Scientist: The target is a putative alcohol dehydrogenase transcription factor myb/sant-like protein from Aphidini: MSSSKKEWTIDETHKLISDYENNPCLWNPKDIKYKDKLARGEAVRQLAVSFNTSECEIQRKLYGLRNQHAGETRKEKITRTGQGADEMYKSKWIYFESLKFLSTEGNVGRKL

The starting nanobody, numbered sequentially along its chain, is: EVQLVESGGGLVQAGGSLRLSCVASGISGSPYMSAWYRQPPGNERDWVATINNENTAYADSVKGRFTVSRDNAKNTLYLQMNSLEPEDTATYYCWDHRQSIWGQGTLVTVSS

A model of the two together, with the target as the first chain:
């Protein structure tokens, strides 16, 4: 069992994001398993086993991705509503588009 | 509708062994049975073991005694339980991660 911080490649992070999207109990408040502690626990375990890392490391990584996405979303919303198009912030974060499901179906910035 | 059917439970003396099986019935879609849980009498359902491809994880209380495995050709999930203890007495459930459903359960009773 490992408690050390994993080094995540870009490809691994994209795979994690795809797997995360396919586990809606972890991010979608409308999912029927959203408040199901056993279903959520097993979803985190599946990710941990898939990446050969700990559940803590999966939770740390997902929390970081959610927080960065929330921050980028907030930056885009502030510039869109308060400034002209030539001053609009557009996220250059490589994972922003793959995490857009957090904005359209779930709570932005919510912890796991 | 898909149902998961666990089998192989029964009465066994402490120190004994049992092998549990879980298969899907009433097929629609692609079941992916991936974890075992157990519910001791009068208690909550607890995680036991999870498998994803070639990686596995176990609860500390069963590590070294239980082995989860999957036969993909038969689409069957197994739990080999060795060195059984009275504290292992529980109804054992399998979990299908793709469909987010539980099996019906199989009772294991370990007598001292």
């Amino acid at each position: 069992m490992s408690s050390s911080k994993k080094e995540w490649t870009i490809d691994e992070t994209h795979k994690l994001i795809s797997d995360y999207e396919n586990n809606p109990c972890l991010w979608n408040p409308k999912d029927i398993k959203y408040k199901d502690k056993l279903a959520r626990g097993e979803a985190v375990r599946q990710l941990a086993v898939s990446f050969n890392t700990s559940e803590c490391e999966i939770q740390r990584k997902l929390y970081g991705l959610r927080n960065q996405h929330a921050g980028e979303t907030r930056k885009e919303k502030i510039t869109r509503t308060g400034q002209g198009a030539d001053e609009m912030y557009k996220s250059k974060w490589i994972y922003f588009e793959s995490l857009k499901f957090l904005s359209t179906e779930g709570n932005v910035g919510r912890k796991l | 509708e898909v149902q998961l059917v666990e089998s192989g439970g029964g009465l066994v003396q402490a120190g004994g062994s049992l092998r549990l099986s879980c298969v899907a019935s009433g097929i629609s879609g692609s079941p992916y049975m991936s974890a075992w849980y157990r519910q001791p009498p009068g208690n909550e359902r607890d995680w036991v073991a999870t498998i994803n491809n070639e990686n596995t994880a176990y609860a500390d209380s069963v590590k070294g005694r239980f082995t989860v495995s999957r036969d993909n050709a038969k689409n069957t999930l197994y739990l080999q339980m060795n060195s059984l203890e009275p504290e292992d007495t529980a109804t054992y459930y399998c979990w299908d991660h793709r469909q987010s459903i539980w099996g019906q359960g199989t009772l294991v009773t370990v007598s001292s």

Colleague: Every structure and every verdict on binding here is a computed prediction, not a measurement.

Scientist: What does Y32P do in the binder's CDR1?

Colleague: It ranks worse than the starting design, our reference. Tyr32 only grazes the target's Gln46, and with proline the complex has no reliable placement. So faint a contact explains little, though proline may restrict the loop's shape.

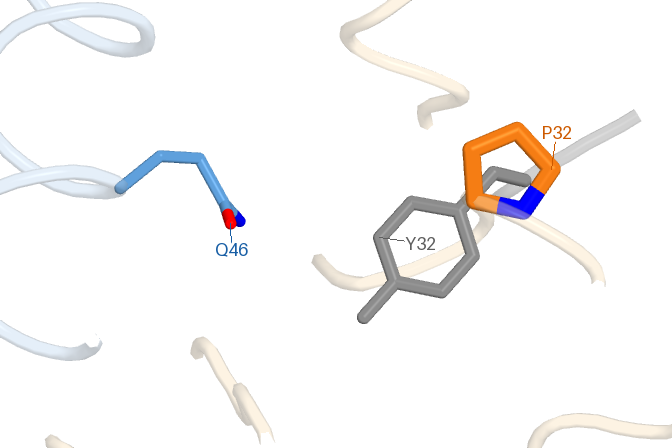
Y32P is shown near Gln46, with the old side chain gray, the new one orange and target residues blue. These views use one predicted model apiece and draw its polar contacts as dashes; the text counts only contacts that most of the models share.

Scientist: How about T56L in CDR2 together with H97F in CDR3?

Colleague: The pair is predicted to bind worse. Thr56 just brushes the target's Val49, whereas His97 hydrogen-bonds to its Asn23 and rests against Ala43 and Gln46. Phenylalanine keeps a ring but cannot make that bond. The mutant's position on the target is uncertain, and neither change can be singled out.

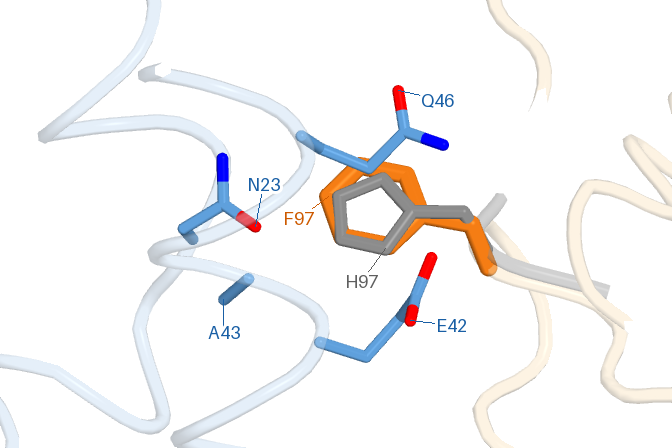
H97F is shown with the target's Asn23, Glu42, Ala43 and Gln46.

Scientist: And T50S, in CDR2?

Colleague: That is expected to be a weaker binder. Like threonine, serine hydrogen-bonds to the target's Glu42 and lies against its Arg45, and the binder's Asn55 even gains a bond to the backbone of target Ser50. The contacts don't account for the drop; perhaps threonine's methyl group helps hold the hydroxyl in place.

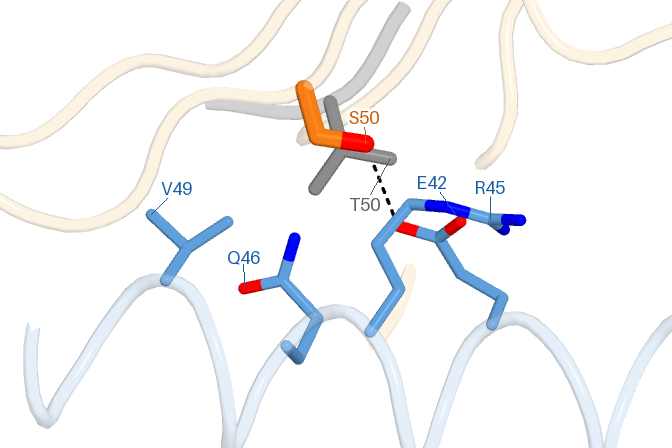
T50S appears beside the target's Glu42, Arg45, Gln46 and Val49.

Scientist: Suppose T50S is combined with H97Y.

Colleague: This also ranks below the reference, and no dependable binding arrangement emerges. Tyrosine can hydrogen-bond, but its hydroxyl reaches farther than the histidine nitrogens that serve the target's Asn23. Since T50S is unfavorable alone, the tyrosine's own effect is unclear.

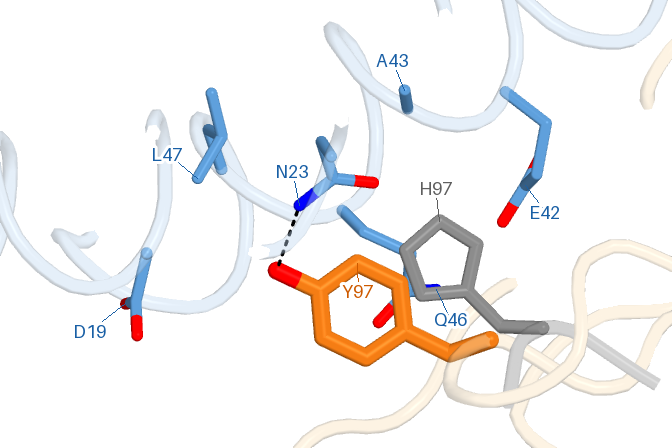
H97Y is drawn among the target's Asp19, Asn23, Glu42, Ala43, Gln46 and Leu47.

Scientist: What happens with N55F in CDR2?

Colleague: The change is predicted to be damaging. Asn55 leans on the target's Val49 and hydrogen-bonds to its backbone. Phenylalanine might seem a natural partner for valine, yet the mutant cannot be placed with confidence. Its bulky ring may fit this part of the loop poorly.

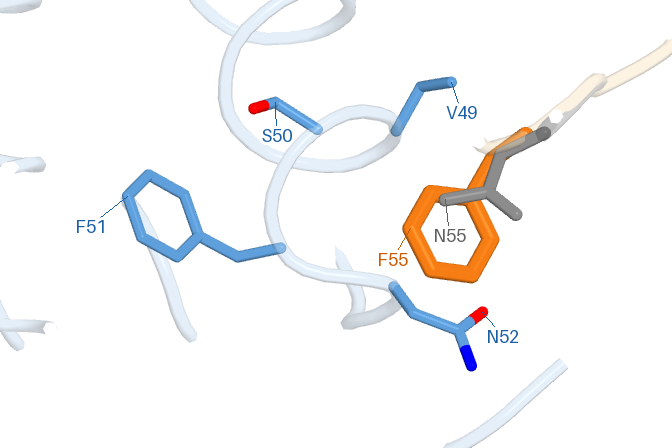
N55F, laid onto the earlier design's pose, is shown with the target's Val49, Ser50, Phe51 and Asn52.

Scientist: What about N55L, along with S100R in CDR3?

Colleague: Together they are predicted to bind worse. Leucine still touches the target's Val49 but loses the backbone hydrogen bond. Arg100 keeps serine's contact with the target's Lys33 and adds a salt bridge to its Asp31. Even with that new charge pairing, the combination falls short, and the two effects can't be separated.

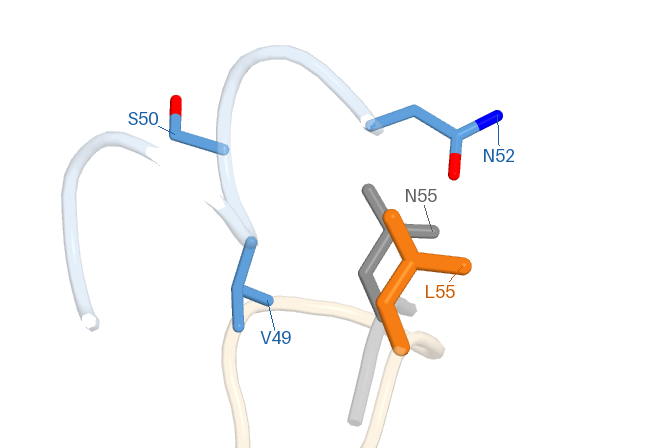
N55L is shown next to the target's Val49, Ser50 and Asn52.

Scientist: How does N55D with H97S fare?

Colleague: It ranks far worse, with no trustworthy model of the complex. Aspartate puts a negative charge where Asn55 meets the backbone of the target's Val49, while serine removes the ring that spans the target's Asn23, Ala43 and Gln46. Either could contribute.

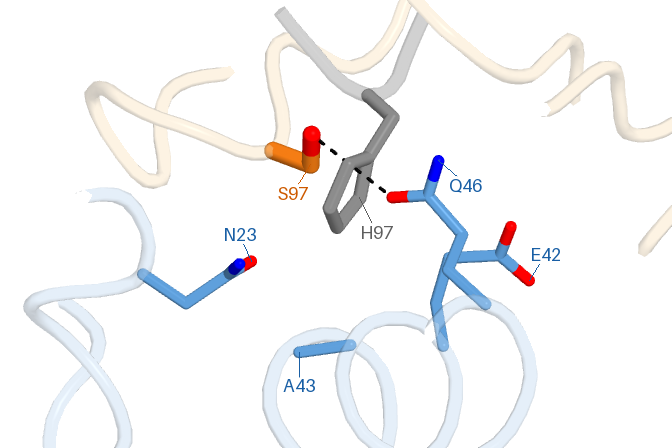
H97S is shown with the target's Asn23, Glu42, Ala43 and Gln46.

Scientist: What does P31I do in CDR1?

Colleague: It is predicted to be advantageous and becomes the reference. Neither proline nor isoleucine makes a lasting contact here, but the surroundings shift. The binder's Met33 and Thr50 now press against the target's Gln46, and Ser34 bonds to it through the backbone instead of the side chain. The binder's Ile51 loses its backbone bond to Gln46, and Asn52 its packing against target Ser50. Removing proline may let the loop settle differently.

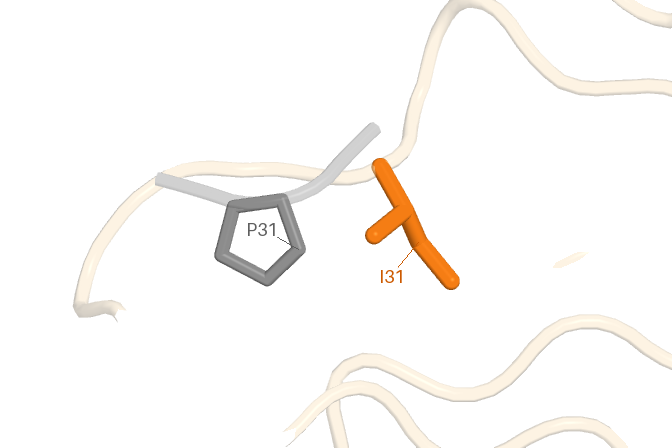
P31I is shown with no target residue close enough to be drawn.

Scientist: With Ile31 in place, what about nearby S34G?

Colleague: This mutant is expected to be a stronger binder, so it is the new reference. The hydrogen bond to the target's Gln46 now comes from the backbone, and glycine preserves it. The contacts are otherwise unchanged, so I can only infer that shedding the side chain eases a tight fit.

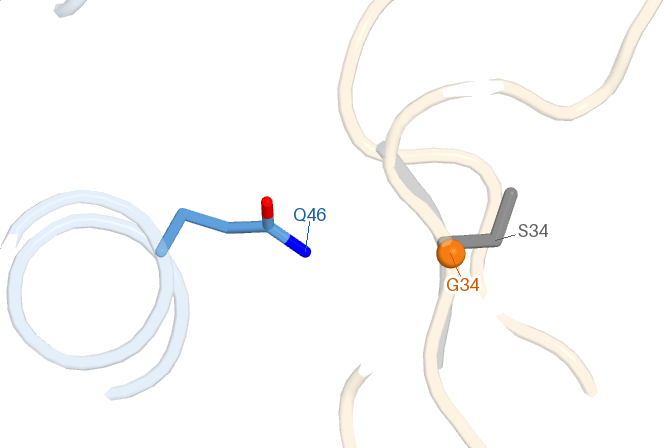
S34G is shown beside the target's Gln46.

Scientist: And E54Y in CDR2?

Colleague: It is predicted to be tolerated, ranking about level, and the reference keeps glutamate. Glu54 has no persistent partner, whereas tyrosine hydrogen-bonds to the target's Lys15 and lies against Lys15 and Ser50. The binder's Asn52 also gains a bond to the Gln46 backbone, and Ser100 meets the target's Lys33. Extra contacts need not improve a prediction.

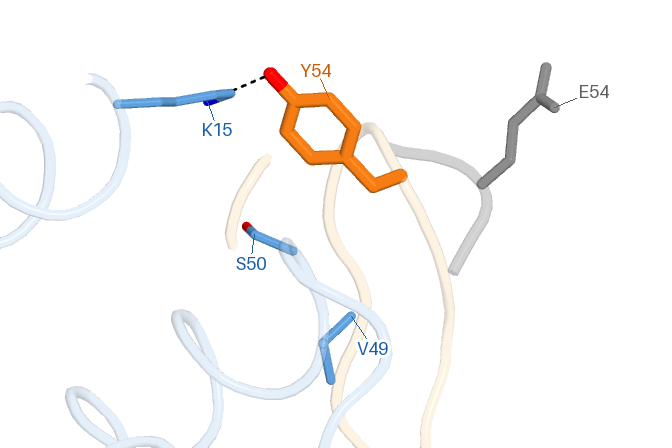
E54Y is drawn with the target's Lys15, Val49 and Ser50.

Scientist: What comes of A57Y, farther along that loop?

Colleague: The mutant is predicted to bind far worse. Ala57 only skims the target's Val49, and with tyrosine no convincing arrangement is found. A lightly touching alanine doesn't necessarily mark an empty pocket, and the ring may crowd the target's helix.

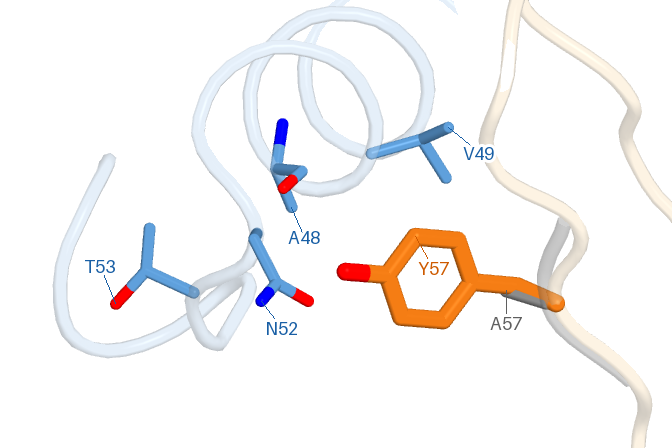
A57Y, laid onto the earlier design's pose, is shown with the target's Ala48, Val49, Asn52 and Thr53.

Scientist: How about N52G, also in CDR2?

Colleague: Expect a much weaker binder. The binder's Asn52 hydrogen-bonds to the target's Gln46 and Ser50 and nestles against Val49. Glycine has no side chain to do that work, which probably explains why the mutant has no reliable placement.

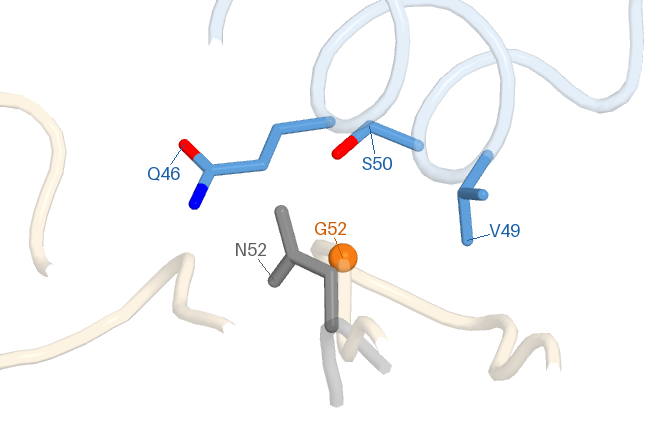
N52G is shown with the target's Gln46, Val49 and Ser50.

Scientist: And N52E at the same position?

Colleague: It too ranks far worse, with an uncertain complex. Glutamate is longer, charged and unable to donate a hydrogen bond from its side chain. Both replacements suggest that the target's Gln46 and Ser50 suit a short, neutral amide.

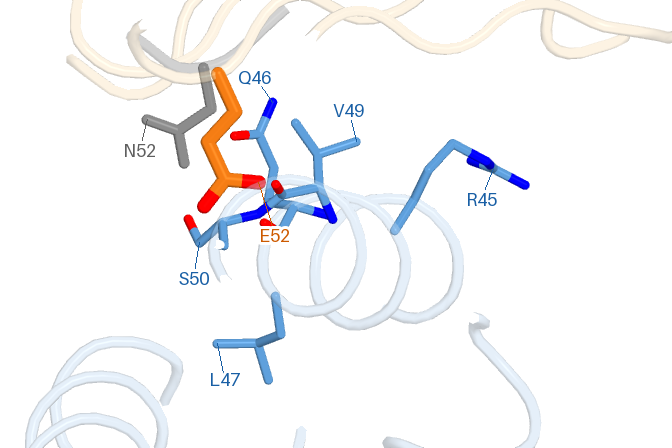
N52E, laid onto the earlier design's pose, appears with the target's Arg45, Gln46, Leu47, Val49 and Ser50.

Scientist: What if G34L comes with N55K?

Colleague: That is predicted to be severely damaging. Leu34 loses the backbone bond to the target's Gln46 and only grazes it and Glu42. The binder's Ala35 loses its packing on Glu42, as does Thr50 on Glu42 and Gln46. Lys55 touches the target's Val49 and Ser50, moving its hydrogen bond to the Ser50 backbone. Leucine may prop the surfaces apart, but lysine could share the blame.

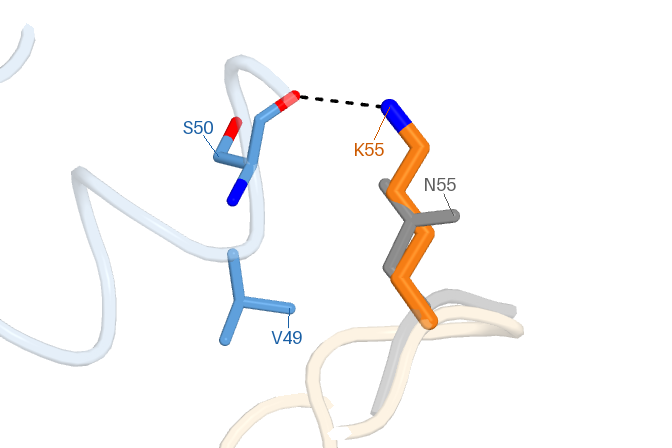
N55K is shown beside the target's Val49 and Ser50.

Scientist: And T50V with N55I?

Colleague: Predicted binding is far worse, and the binder's position is left in doubt. Valine mimics the shape of Thr50, which fits against the target's Glu42, Arg45 and Gln46, but lacks its hydroxyl for Glu42. Isoleucine cannot repeat the bond from Asn55 to the Val49 backbone. Their separate costs are unknown.

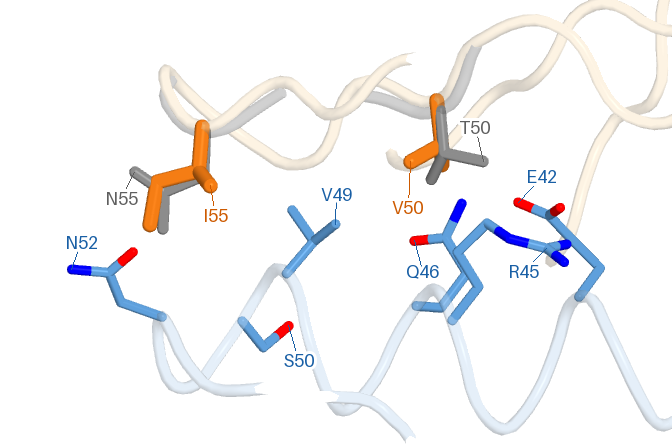
T50V and N55I, laid onto the earlier design's pose, are shown with the target's Glu42, Arg45, Gln46, Val49, Ser50 and Asn52.

Scientist: What does S100T do in CDR3?

Colleague: It ranks far below the reference. Ser100 scarcely reaches the target's Lys33, yet adding a methyl group leaves no dependable model of the complex. That contact doesn't explain so large an effect, though a branched side chain might disturb the loop.

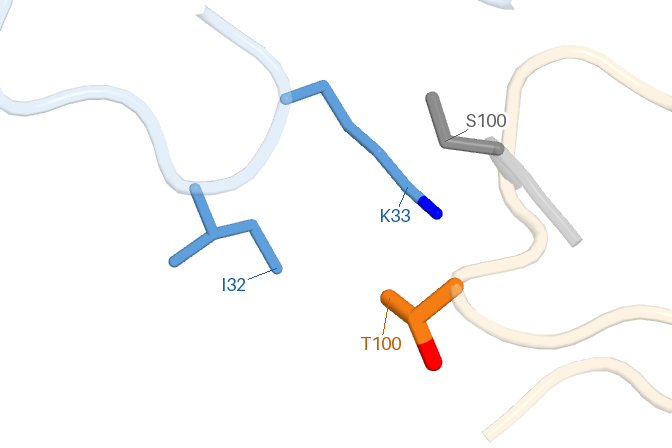
S100T, laid onto the earlier design's pose, is shown near the target's Ile32 and Lys33.

Scientist: What about H97S by itself?

Colleague: This is expected to be a far weaker binder, again without a secure placement. In the reference, His97 hydrogen-bonds to the target's Asn23 and covers Glu42, Ala43 and Gln46. Serine is polar but probably too small for that job. Here the loss can be assigned to position 97 alone.

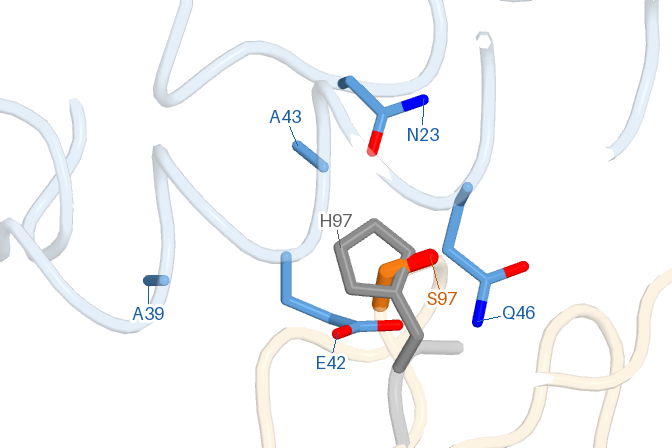
H97S is drawn with the target's Asn23, Ala39, Glu42, Ala43 and Gln46.

Scientist: How do N53R and N55G fare together in CDR2?

Colleague: They are predicted to bind better, and both enter the reference. Position 53 has no consistent target contact before or after. Gly55 gives up the backbone bond to the target's Val49 and barely reaches it. However, the binder's Asn52 gains a bond to the Gln46 backbone, and Glu54 now touches and hydrogen-bonds to target Ser50. Glycine may let the turn adjust, but neither change can be credited alone. The bond from Asn55 is evidently dispensable in this setting.

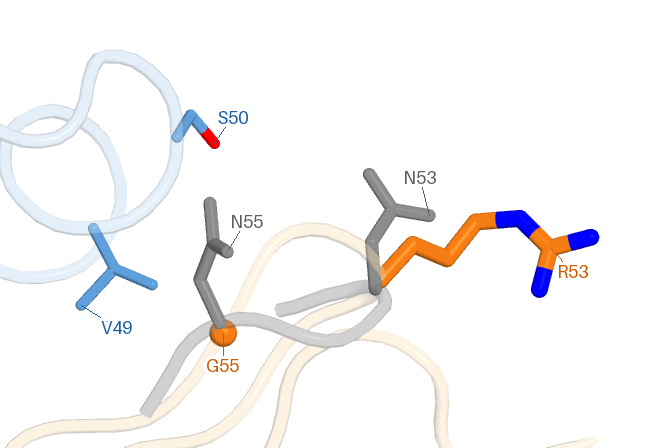
N55G and N53R are shown with the target's Val49 and Ser50.

Scientist: What about M33L in CDR1 with A57M in CDR2?

Colleague: The mutant ranks worse, so the reference stands. Leu33 loses methionine's contact with the target's Gln46. Met57, in place of an alanine that just brushes Val49, spreads across the target's Arg45, Ala48, Val49 and Glu55. The broader contact doesn't rescue the pair, and either change could be responsible.

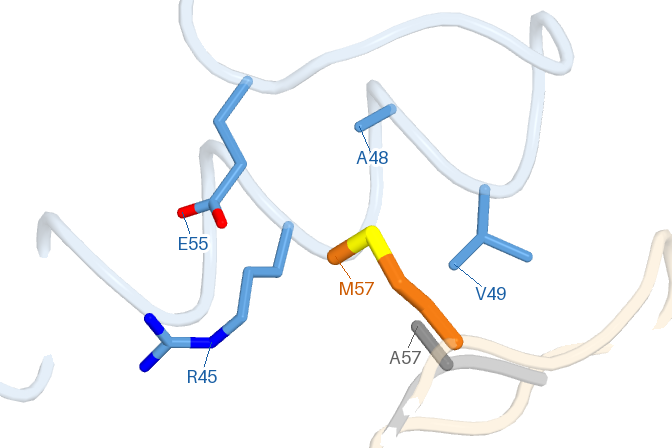
A57M is shown with the target's Arg45, Ala48, Val49 and Glu55.

Scientist: Which design comes out best overall?

Colleague: The one carrying P31I, S34G, N53R and N55G, which is predicted to bind far better than the start and has a confidently modelled interface: EVQLVESGGGLVQAGGSLRLSCVASGISGSIYMGAWYRQPPGNERDWVATINREGTAYADSVKGRFTVSRDNAKNTLYLQMNSLEPEDTATYYCWDHRQSIWGQGTLVTVSS

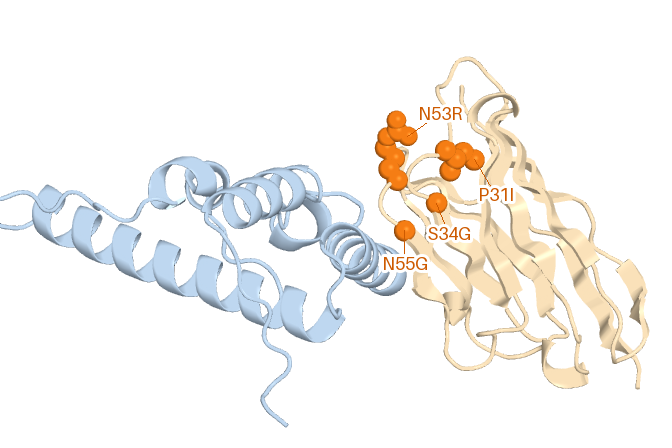
The final complex shows the target in pale blue, the binder in pale orange and side chains that differ from the start as orange spheres.

Scientist: So what does this target want from a binder?

Colleague: The predictions favor a close fit along its helix from Leu38 to Ser50, with polar partners for Glu42 and Gln46. In the binder, that means threonine at 50 for Glu42, asparagine at 52 for Gln46 and Ser50, and histidine at 97 to cover the helix while reaching Asn23. Met33 and the Gly34 backbone also meet Gln46, Ala35 meets Glu42, and Glu54 bonds to Ser50, although tyrosine is tolerated at 54 in an earlier reference.

Other supporting residues are never varied. The binder's Tyr37 bonds to the target's Glu42 and Arg45, Trp47 lies on that arginine, and Trp95 covers Ala39 and Glu42. The binder's Tyr37, Arg45 and Trp102 surround the target's Leu38.

The predicted gains come with changes that appear to help existing contacts settle: isoleucine at 31, glycine at 34, and glycine at 55 paired with arginine at 53. The predictions argue against proline at 32, threonine at 100, aromatic bulk at 55 or 57, and the tested replacements at 50, 52 and 97. Reaching more target residues is not enough by itself to improve predicted binding.